Side-chain replacements in an antibody Fv against a barstar domain protein

The target was a barstar domain protein from Coriobacteriales, with the sequence: MTDVVERPRYILSAKKMSDRNKALDYMYETLPLPSDGGRNLDAIADLMGELPSCVIELRHVELLDGNGPLAEWGLQLRRMLFDTALQRDDLDLVIVR

The starting Fv, numbered sequentially along each chain, was: VH: QVQLVQSGAEVKKPGSSVKVSCKASGGAYNIPYVSWVRQAPGQGLEWMGWIMPILGMPNYAQKFQGRVIITADESSNTAYMELNSLKSEDTAVYYCAKPIGYLNSDRIILPKFAFDIWGQGTMVTVSS VL: DIVLTQTPLSLPVSLGDQASISCRSSQSLDDPENRLGKHWYLQKPGQSPKLLIYKAMYRFSGVPDRFSGSGSGTDFTLKISRVEAEDLGVYFCSQPHKTQPGTFGAGTKLELK

A model of the two together, with the target as the first chain:
């Protein structure tokens, strides 16, 4: 009998996203994305569409509300993460305050 | 088991507004974050919108944008849907429905919009 | 917007028959790789809808194993291996939402011949 394969879990904390460049670096370092990927949200979304089945936990999501360190880009980031997860049955996004 | 109990039937005139409540009770589900779906007589189901868990951010169907307000009151475990500028074609049964995969108020799996528990429905009749 | 087309709109059966209901989503040129599994509901007269199948093939708790779902891409199917009287009613598929509110098919009425 084979064991059930657990899906990889990746933790993204919005507290580590103090500006756009740091947020991009952090996502490339944390998610298993190609290191030479484009440095924009559309490129990351495309790469996330190719991830194996996984769970992404987004912590401190309130910091991405348009009033946090990333301002409007933080809202765009949050929307990208939500949209990417909603496009796949095998990618779950866990949202934590 | 979790139950969703909705407010009673309403008769409204065109141009007025209606506010339907949906109270969650029982089981482990204590958060009133539900979707709203309506069904005109003899017709199919039409998704209206929901309010995003944790963030309190509404997401409305384009057809209802500007006319619908969906809110949740965690202290009373009650959700509300308000539909403004009512027309005769808004005559329908209005349902609240809970998405599958919910955890708790601080940690939420983003739902895939499968609805496992539905309220009993609230008939709203709009006539002049 | 995504349009869900259910076929047939009416499905007359005898008890014990096999039944098959299709749900096809319109394809978007902007999102041709949308592969989200559809959900299936049964609504009996005077009742709220009840979830049967979610994510194309997973039976909800308490749903008999005579119900099965399959499909991928734009084409999904709900099958009933042996129709029982409690299965009569209107079946709806729904498209999971990506960035916009979800949508439902027009329904398929499963009824006795």
């Amino acid at each position: 009998m084979t064991d059930v394969v657990e899906r990889p879990r990746y933790i993204l904390s919005a507290k580590k996203m103090s500006d756009r460049n740091k947020a991009l670096d952090y996502m490339y370092e944390t998610l298993p994305l190609p290191s030479d990927g484009g440095r924009n949200l559309d490129a990351i979304a495309d790469l996330m569409g190719e991830l194996p089945s996984c769970v992404i936990e987004l912590r401190h999501v309130e910091l991405l509300d348009g009033n946090g360190p990333l301002a409007e880009w933080g809202l765009q980031l949050r929307r990208m993460l939500f949209d990417t997860a909603l496009q796949r049955d095998d990618l779950d996004l866990v949202i934590v305050r | 088991q979790v139950q969703l109990v909705q407010s009673g039937a309403e008769v409204k005139k065109p141009g007025s507004s209606v506010k339907v409540s949906c109270k969650a009770s029982g089981g482990a589900y204590n958060i009133p974050y539900v979707s709203w779906v309506r069904q005109a007589p003899g017709q199919g189901l039409e998704w209206m919108g929901w309010i995003m868990p944790i963030l309190g951010m509404p997401n409305y169907a384009q057809k209802f944008q500007g006319r619908v307000i969906i809110t949740a009151d965690e202290s009373s475990n009650t959700a509300y849907m308000e539909l403004n500028s009512l027309k005769s074609e808004d005559t329908a049964v209005y349902y609240c429905a809970k998405p599958i995969g919910y955890l708790n108020s601080d940690r939420i799996i983003l739902p895939k919009f499968a609805f496992d528990i539905w309220g009993q429905g609230t008939m709203v009749t709009v006539s002049s | 917007d995504i349009v869900l087309t259910q076929t047939p709109l009416s499905l007359p059966v005898s008890l014990g028959d096999q039944a098959s209901i299709s749900c096809r989503s319109s394809q978007s040129l902007d999102d041709p790789e949308n592969r989200l599994g559809k959900h299936w509901y049964l609504q009996k007269p005077g009742q709220s809808p009840k979830l049967l199948i979610y994510k194309a093939m997973y039976r909800f708790s308490g749903v008999p194993d005579r119900f099965s779902g399959s499909g991928s891409g734009t084409d999904f199917t709900l099958k009933i291996s042996r129709v029982e009287a409690e299965d009569l009613g209107v079946y709806f598929c729904s498209q999971p939402h990506k960035t916009q509110p979800g949508t439902f098919g027009a329904g398929t009425k499963l009824e006795l011949k």

Every structure and binding outcome described here came from a model, and none was measured.

What heavy I54L and heavy F113V together produced was much weaker predicted binding. In the parent sequence, Ile54 of CDR-H2 lay against target Ile95 and Arg97, and Phe113 of CDR-H3 against target Leu86. The mutant could not be placed reliably on the target. Valine may have been too short to reach Leu86, but the two effects could not be separated.

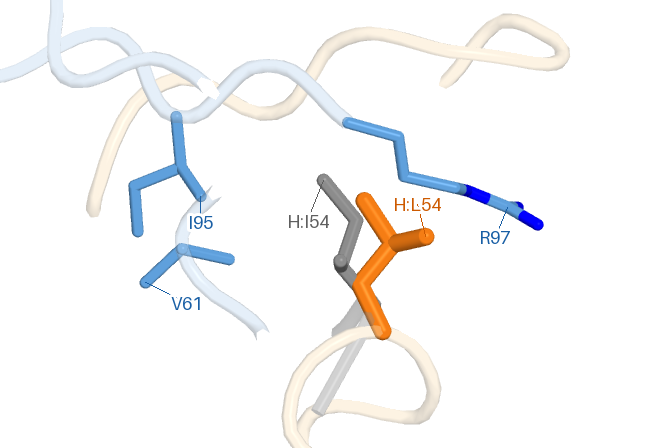
Heavy I54L near target Val61, Ile95 and Arg97, with the old side chain gray, the new one orange and target residues blue. The close-ups each come from a single predicted structure, whose polar contacts are dashed; the text goes by what most predictions agree on, which may be fewer bonds.

For heavy P111Y with light L36Q, the model expected binding to fall. Pro111 had only grazed target Leu86, while Leu36 of CDR-L1 rested on target Gln87 and Arg88. The mutant's position was too uncertain to read new contacts. Losing either proline's constraint on CDR-H3 or leucine's nonpolar surface could have been responsible.

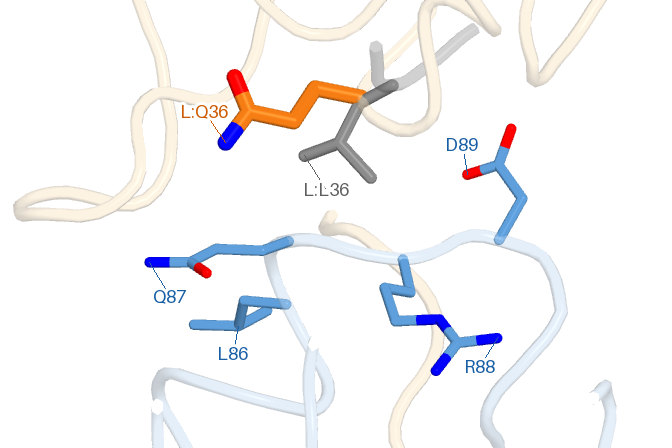
Light L36Q near target Leu86, Gln87, Arg88 and Asp89.

When the binder underwent heavy L110Y, its complex was predicted to form more readily. Leu110 of CDR-H3 had sat among target Phe82, Leu86, Leu93 and Ile95, with a main-chain hydrogen bond to Leu93. Tyrosine kept all of this except the Leu86 contact, and heavy Met52 came away from Phe82. The contacts alone did not explain the gain, though a broad ring plausibly filled this hydrophobic patch better. This mutant became the parent sequence.

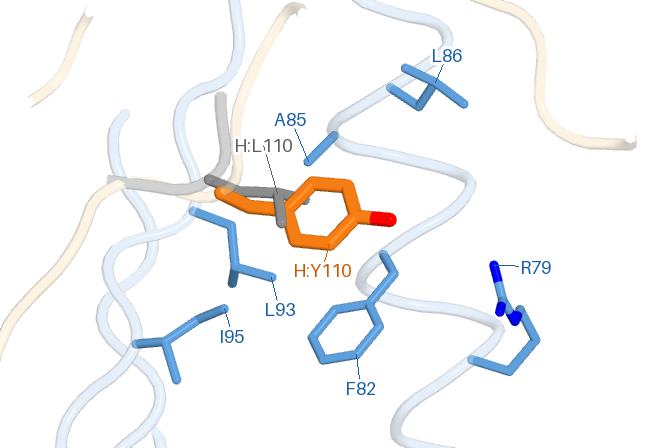
Heavy L110Y among target Phe82, Leu86, Leu93 and Ile95.

For predicted binding, heavy L55Y with heavy S105D was harmful. Leu55 of CDR-H2 had nestled against target Val61, Arg78 and Phe82, whereas tyrosine touched only Phe82. In CDR-H3, Ser105 had brushed target Arg97, and aspartate found no lasting partner despite its complementary charge. The ring may have fitted poorly where leucine had sat.

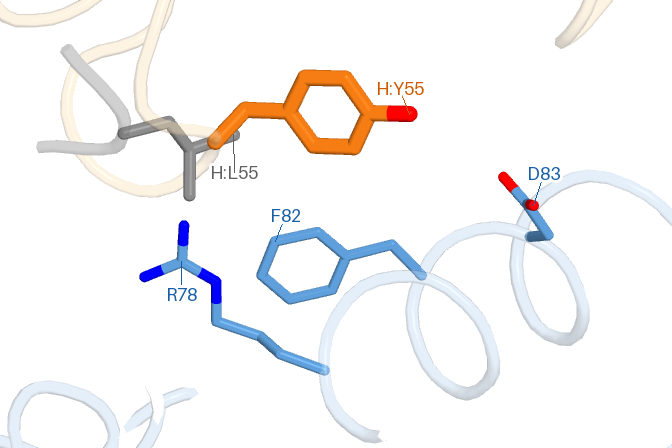
Heavy L55Y near target Arg78, Phe82 and Asp83, with the earlier binder overlaid on the new pose.

Given heavy L55Y and heavy R107F, the model expected diminished binding. This time Tyr55 lay on target Phe82 and Asp83 and hydrogen-bonded to Asp83 and, through the backbone, Arg79. Phe107 of CDR-H3 kept arginine's packing on target Val94 and Val96 but could not form its salt bridge to Glu57. Heavy Ile54 shifted toward target Arg78 and Phe82, and heavy Glu74 lost its salt bridge to target Arg97. The new contacts apparently did not repay these losses.

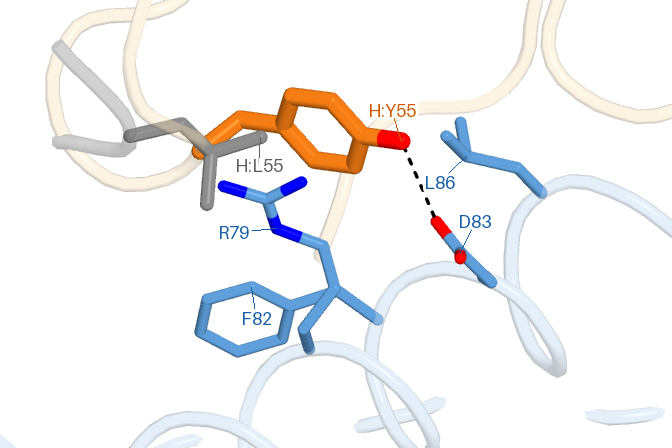
Heavy L55Y near target Arg79, Phe82 and Asp83, with the earlier binder overlaid on the new pose.

With heavy R107N and heavy F113L, the binder appeared in the model to bind far less tightly. No dependable complex emerged. Asparagine lacked the charge and length with which Arg107 had engaged target Glu57, Val94 and Val96, and leucine removed the ring that had met target Leu86. Either loss could have mattered.

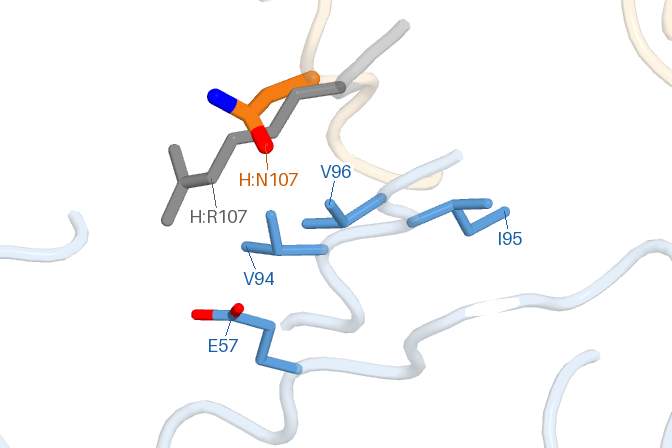
Heavy R107N near target Glu57, Val94, Ile95 and Val96.

What heavy I108M and light P96M produced was far weaker predicted binding. Ile108 of CDR-H3 had shared a main-chain hydrogen bond with target Ile95, and Pro96 of CDR-L3 had lain against target Leu86. The model could not settle on a placement for this mutant. Both methionines replaced conformationally restricted residues, so either might have loosened its loop.

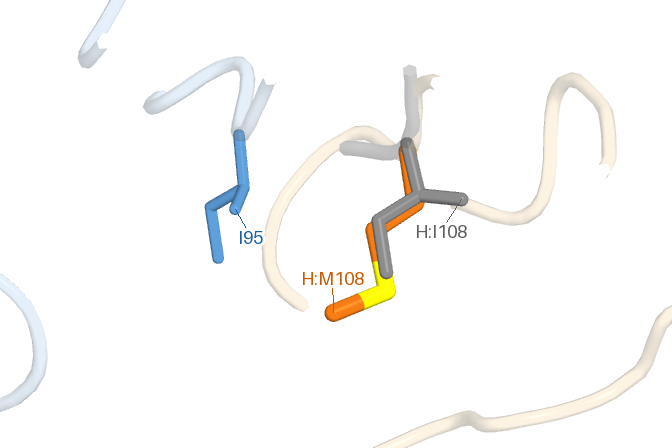
Heavy I108M beside target Ile95.

For heavy I108V with light P32R, the model expected binding to rise. Val108 preserved the main-chain bond to target Ile95. Like isoleucine, valine branches at the beta carbon, which suits an extended backbone paired with a target strand. In CDR-L1, Pro32 had made no consistent contact, whereas arginine reached target Glu50 in a salt bridge. That bridge was a plausible source of the gain, although neither replacement was tested alone. Both were carried forward.

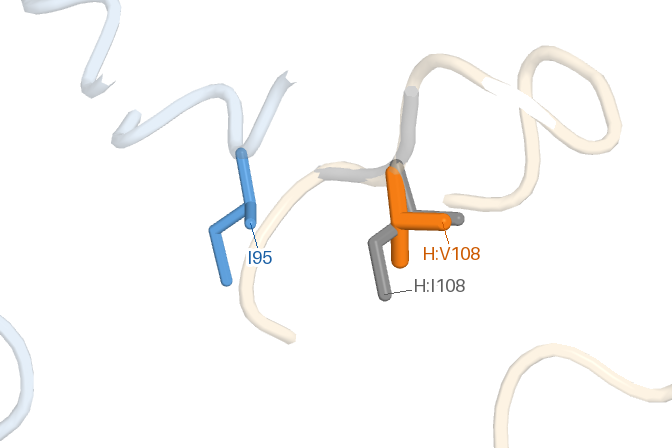
Heavy I108V beside target Ile95.

When the binder underwent heavy I54E, its complex was predicted to form much less readily. Ile54 had been leaning on target Arg97, and glutamate might have seemed a natural partner, yet the mutant had no trustworthy pose. The position probably needed a nonpolar surface, since burying a carboxylate is costly and heavy Glu74 already supplied a negative charge nearby.

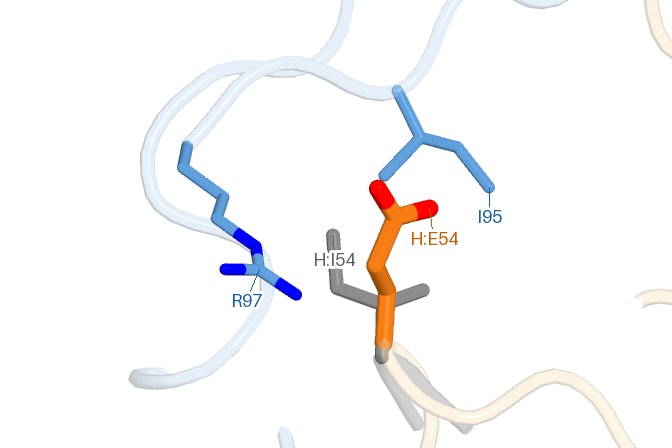
Heavy I54E near target Ile95 and Arg97, with the mutant overlaid on the earlier design's pose.

For predicted binding, light D31L with light E33A was beneficial. Neither acidic CDR-L1 residue had held a target contact. Leu31 made none either, and Ala33 just skimmed target Gln87. Elsewhere, light Arg32 settled against target Ala45, and heavy Asp106 gained a salt bridge to target Arg97. Removing two negative charges may have eased the loop's approach to an acidic surface. This mutant became the parent sequence.

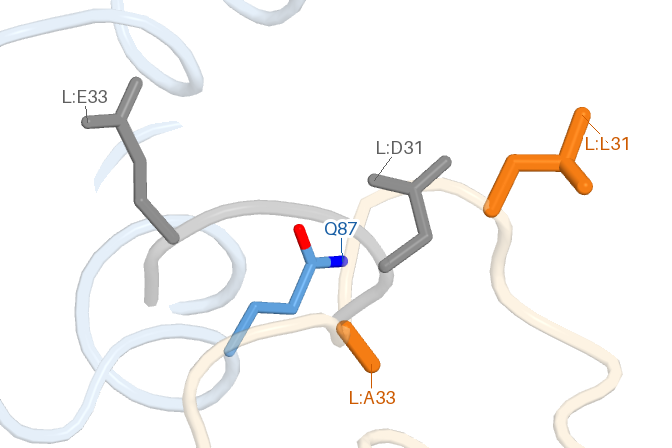
Light D31L and E33A near target Gln87, with the earlier binder overlaid on the new pose.

Given heavy P32F and heavy P58D, the model expected greatly diminished binding. Neither position, in CDR-H1 and CDR-H2 respectively, held a target contact before or after. Heavy Met57 moved onto target Phe82, and heavy Lys112 stopped packing on target Asp89. These small shifts did not explain so large a loss, though the prolines may have been maintaining loop shape.

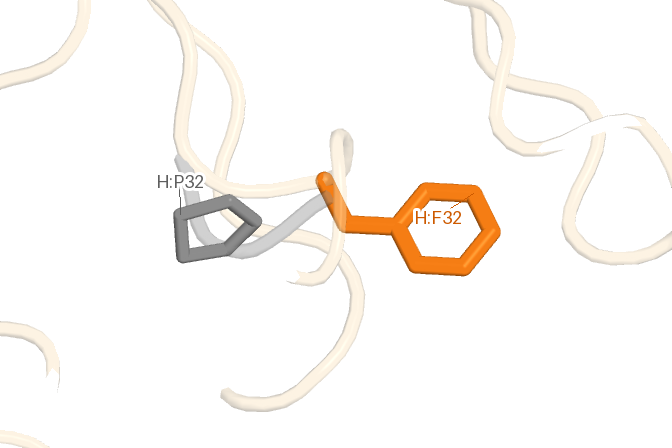
Heavy P32F, with the earlier binder overlaid on the new pose and no target residue close enough to draw.

With heavy Y110N and light R35N, the binder appeared in the model to bind much less tightly. Asn110 still touched target Phe82 and Leu93 and added a hydrogen bond to the Leu93 backbone, but it lost Ile95. Arg35 of CDR-L1 had lain along target Arg88 despite their like charges, bonded to Asp89 through the main chain and formed a salt bridge with Asp90. Asn35 scarcely reached Asp89. A small polar residue in the hydrophobic patch and the loss of this anchor could both have contributed.

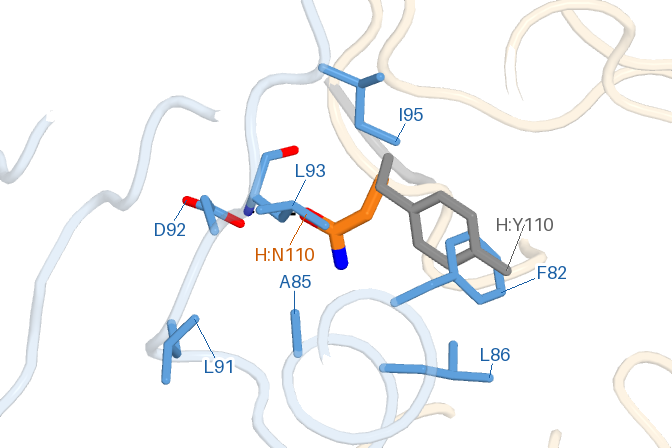
Heavy Y110N among target Phe82, Leu86, Leu93 and Ile95.

What heavy P58D produced alone was weaker predicted binding. Position 58 again stayed clear of the target, and heavy Met57 again met target Phe82. Heavy Asp106 lost its salt bridge to target Arg97, and heavy Lys112 its packing on target Asp89, so the effect was presumably indirect. The loss was smaller than with heavy P32F included, suggesting that P32F had done harm of its own.

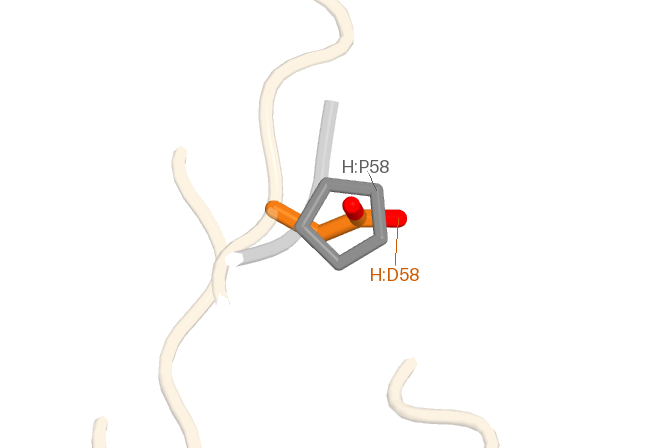
Heavy P58D, with no target residue close enough to draw.

For heavy K112P with light R35N, the model expected binding to fall sharply. Lys112 of CDR-H3 had hydrogen-bonded to the backbone of target Ala85, Arg88 and Leu91, rested on Asp89 and formed a salt bridge with Asp92. Lysine's ammonium group suits such a cluster of oxygens at the end of a helix, and proline offers nothing comparable. Neither Pro112 nor Asn35 kept a stable contact, so two anchors on one target loop disappeared together.

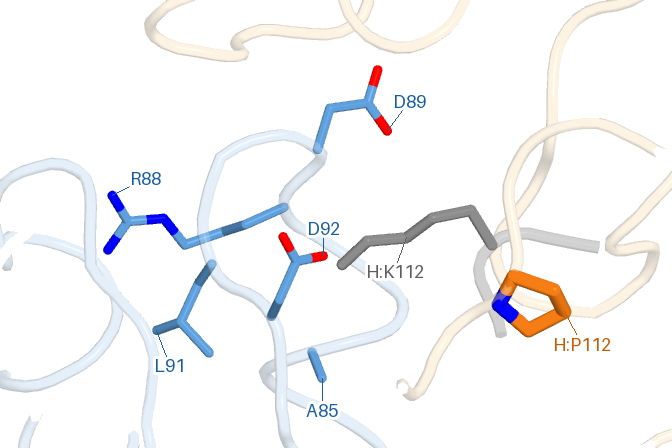
Heavy K112P near target Ala85, Arg88, Asp89, Leu91 and Asp92.

When the binder underwent heavy I54L and heavy R107E, its complex was predicted to form far less readily. Leu54 kept the contact with target Arg97 and added Ile95. Glu107 still lay on target Val94 and Val96, but the salt bridge to Glu57 was gone, and none formed with nearby Arg9. Heavy Asp106 also lost its bridge to target Arg97. Charge reversal beside Glu57 seemed the likelier cause, though it was not isolated.

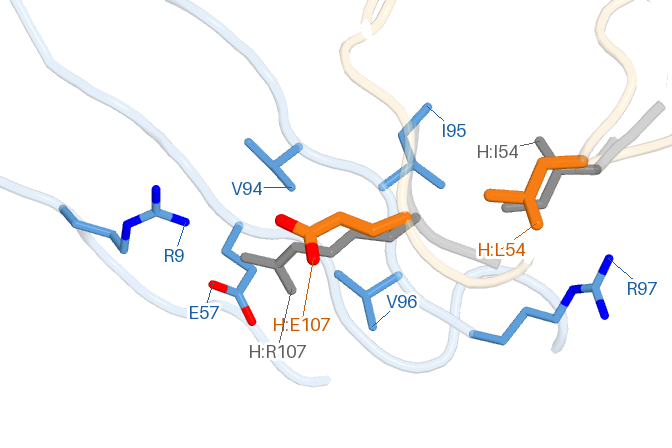
Heavy R107E and I54L near target Arg9, Glu57, Val94, Ile95, Val96 and Arg97.

The best design carried heavy I108V and L110Y with light D31L, P32R and E33A. Its interface was modelled with confidence, and its predicted binding was far better than that of the starting Fv.

Its sequence was: VH: QVQLVQSGAEVKKPGSSVKVSCKASGGAYNIPYVSWVRQAPGQGLEWMGWIMPILGMPNYAQKFQGRVIITADESSNTAYMELNSLKSEDTAVYYCAKPIGYLNSDRVIYPKFAFDIWGQGTMVTVSS VL: DIVLTQTPLSLPVSLGDQASISCRSSQSLDLRANRLGKHWYLQKPGQSPKLLIYKAMYRFSGVPDRFSGSGSGTDFTLKISRVEAEDLGVYFCSQPHKTQPGTFGAGTKLELK

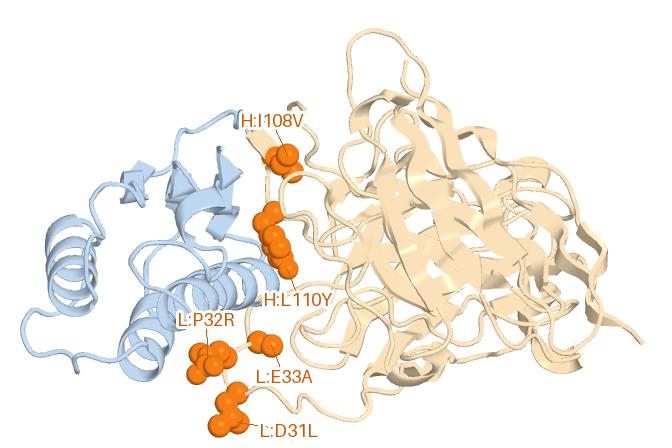
The final complex, with the target pale blue, the binder pale orange and side chains that differ from the start as orange spheres.

The predictions favored a CDR-H3 running along the target's terminal strand, with heavy Asp106, Val108 and Tyr110 making main-chain bonds to target Arg97, Ile95 and Leu93. On the hydrophobic patch of target Phe82, Leu86, Leu93 and Ile95, they favored tyrosine at heavy 110, flanked by heavy Leu55 and Phe113 and light Pro96. A nonpolar residue at heavy 54 suited target Arg97, with heavy Glu74 and Asp106 supplying the salt bridges.

Around that patch, the predictions favored long, positive side chains: heavy Arg107 for target Glu57, heavy Lys112 for Asp92 and the neighboring backbone, light Arg35 for Asp90, and light Arg32 for Asp46, its partner in the final model. They also favored uncharged residues at light 31 and 33. They disfavored acids at heavy 54 and 58 and, in paired replacements only, tyrosine at heavy 55, asparagine at heavy 110, a smaller residue at heavy 113, and loss of the positive charge at heavy 107, heavy 112 or light 35.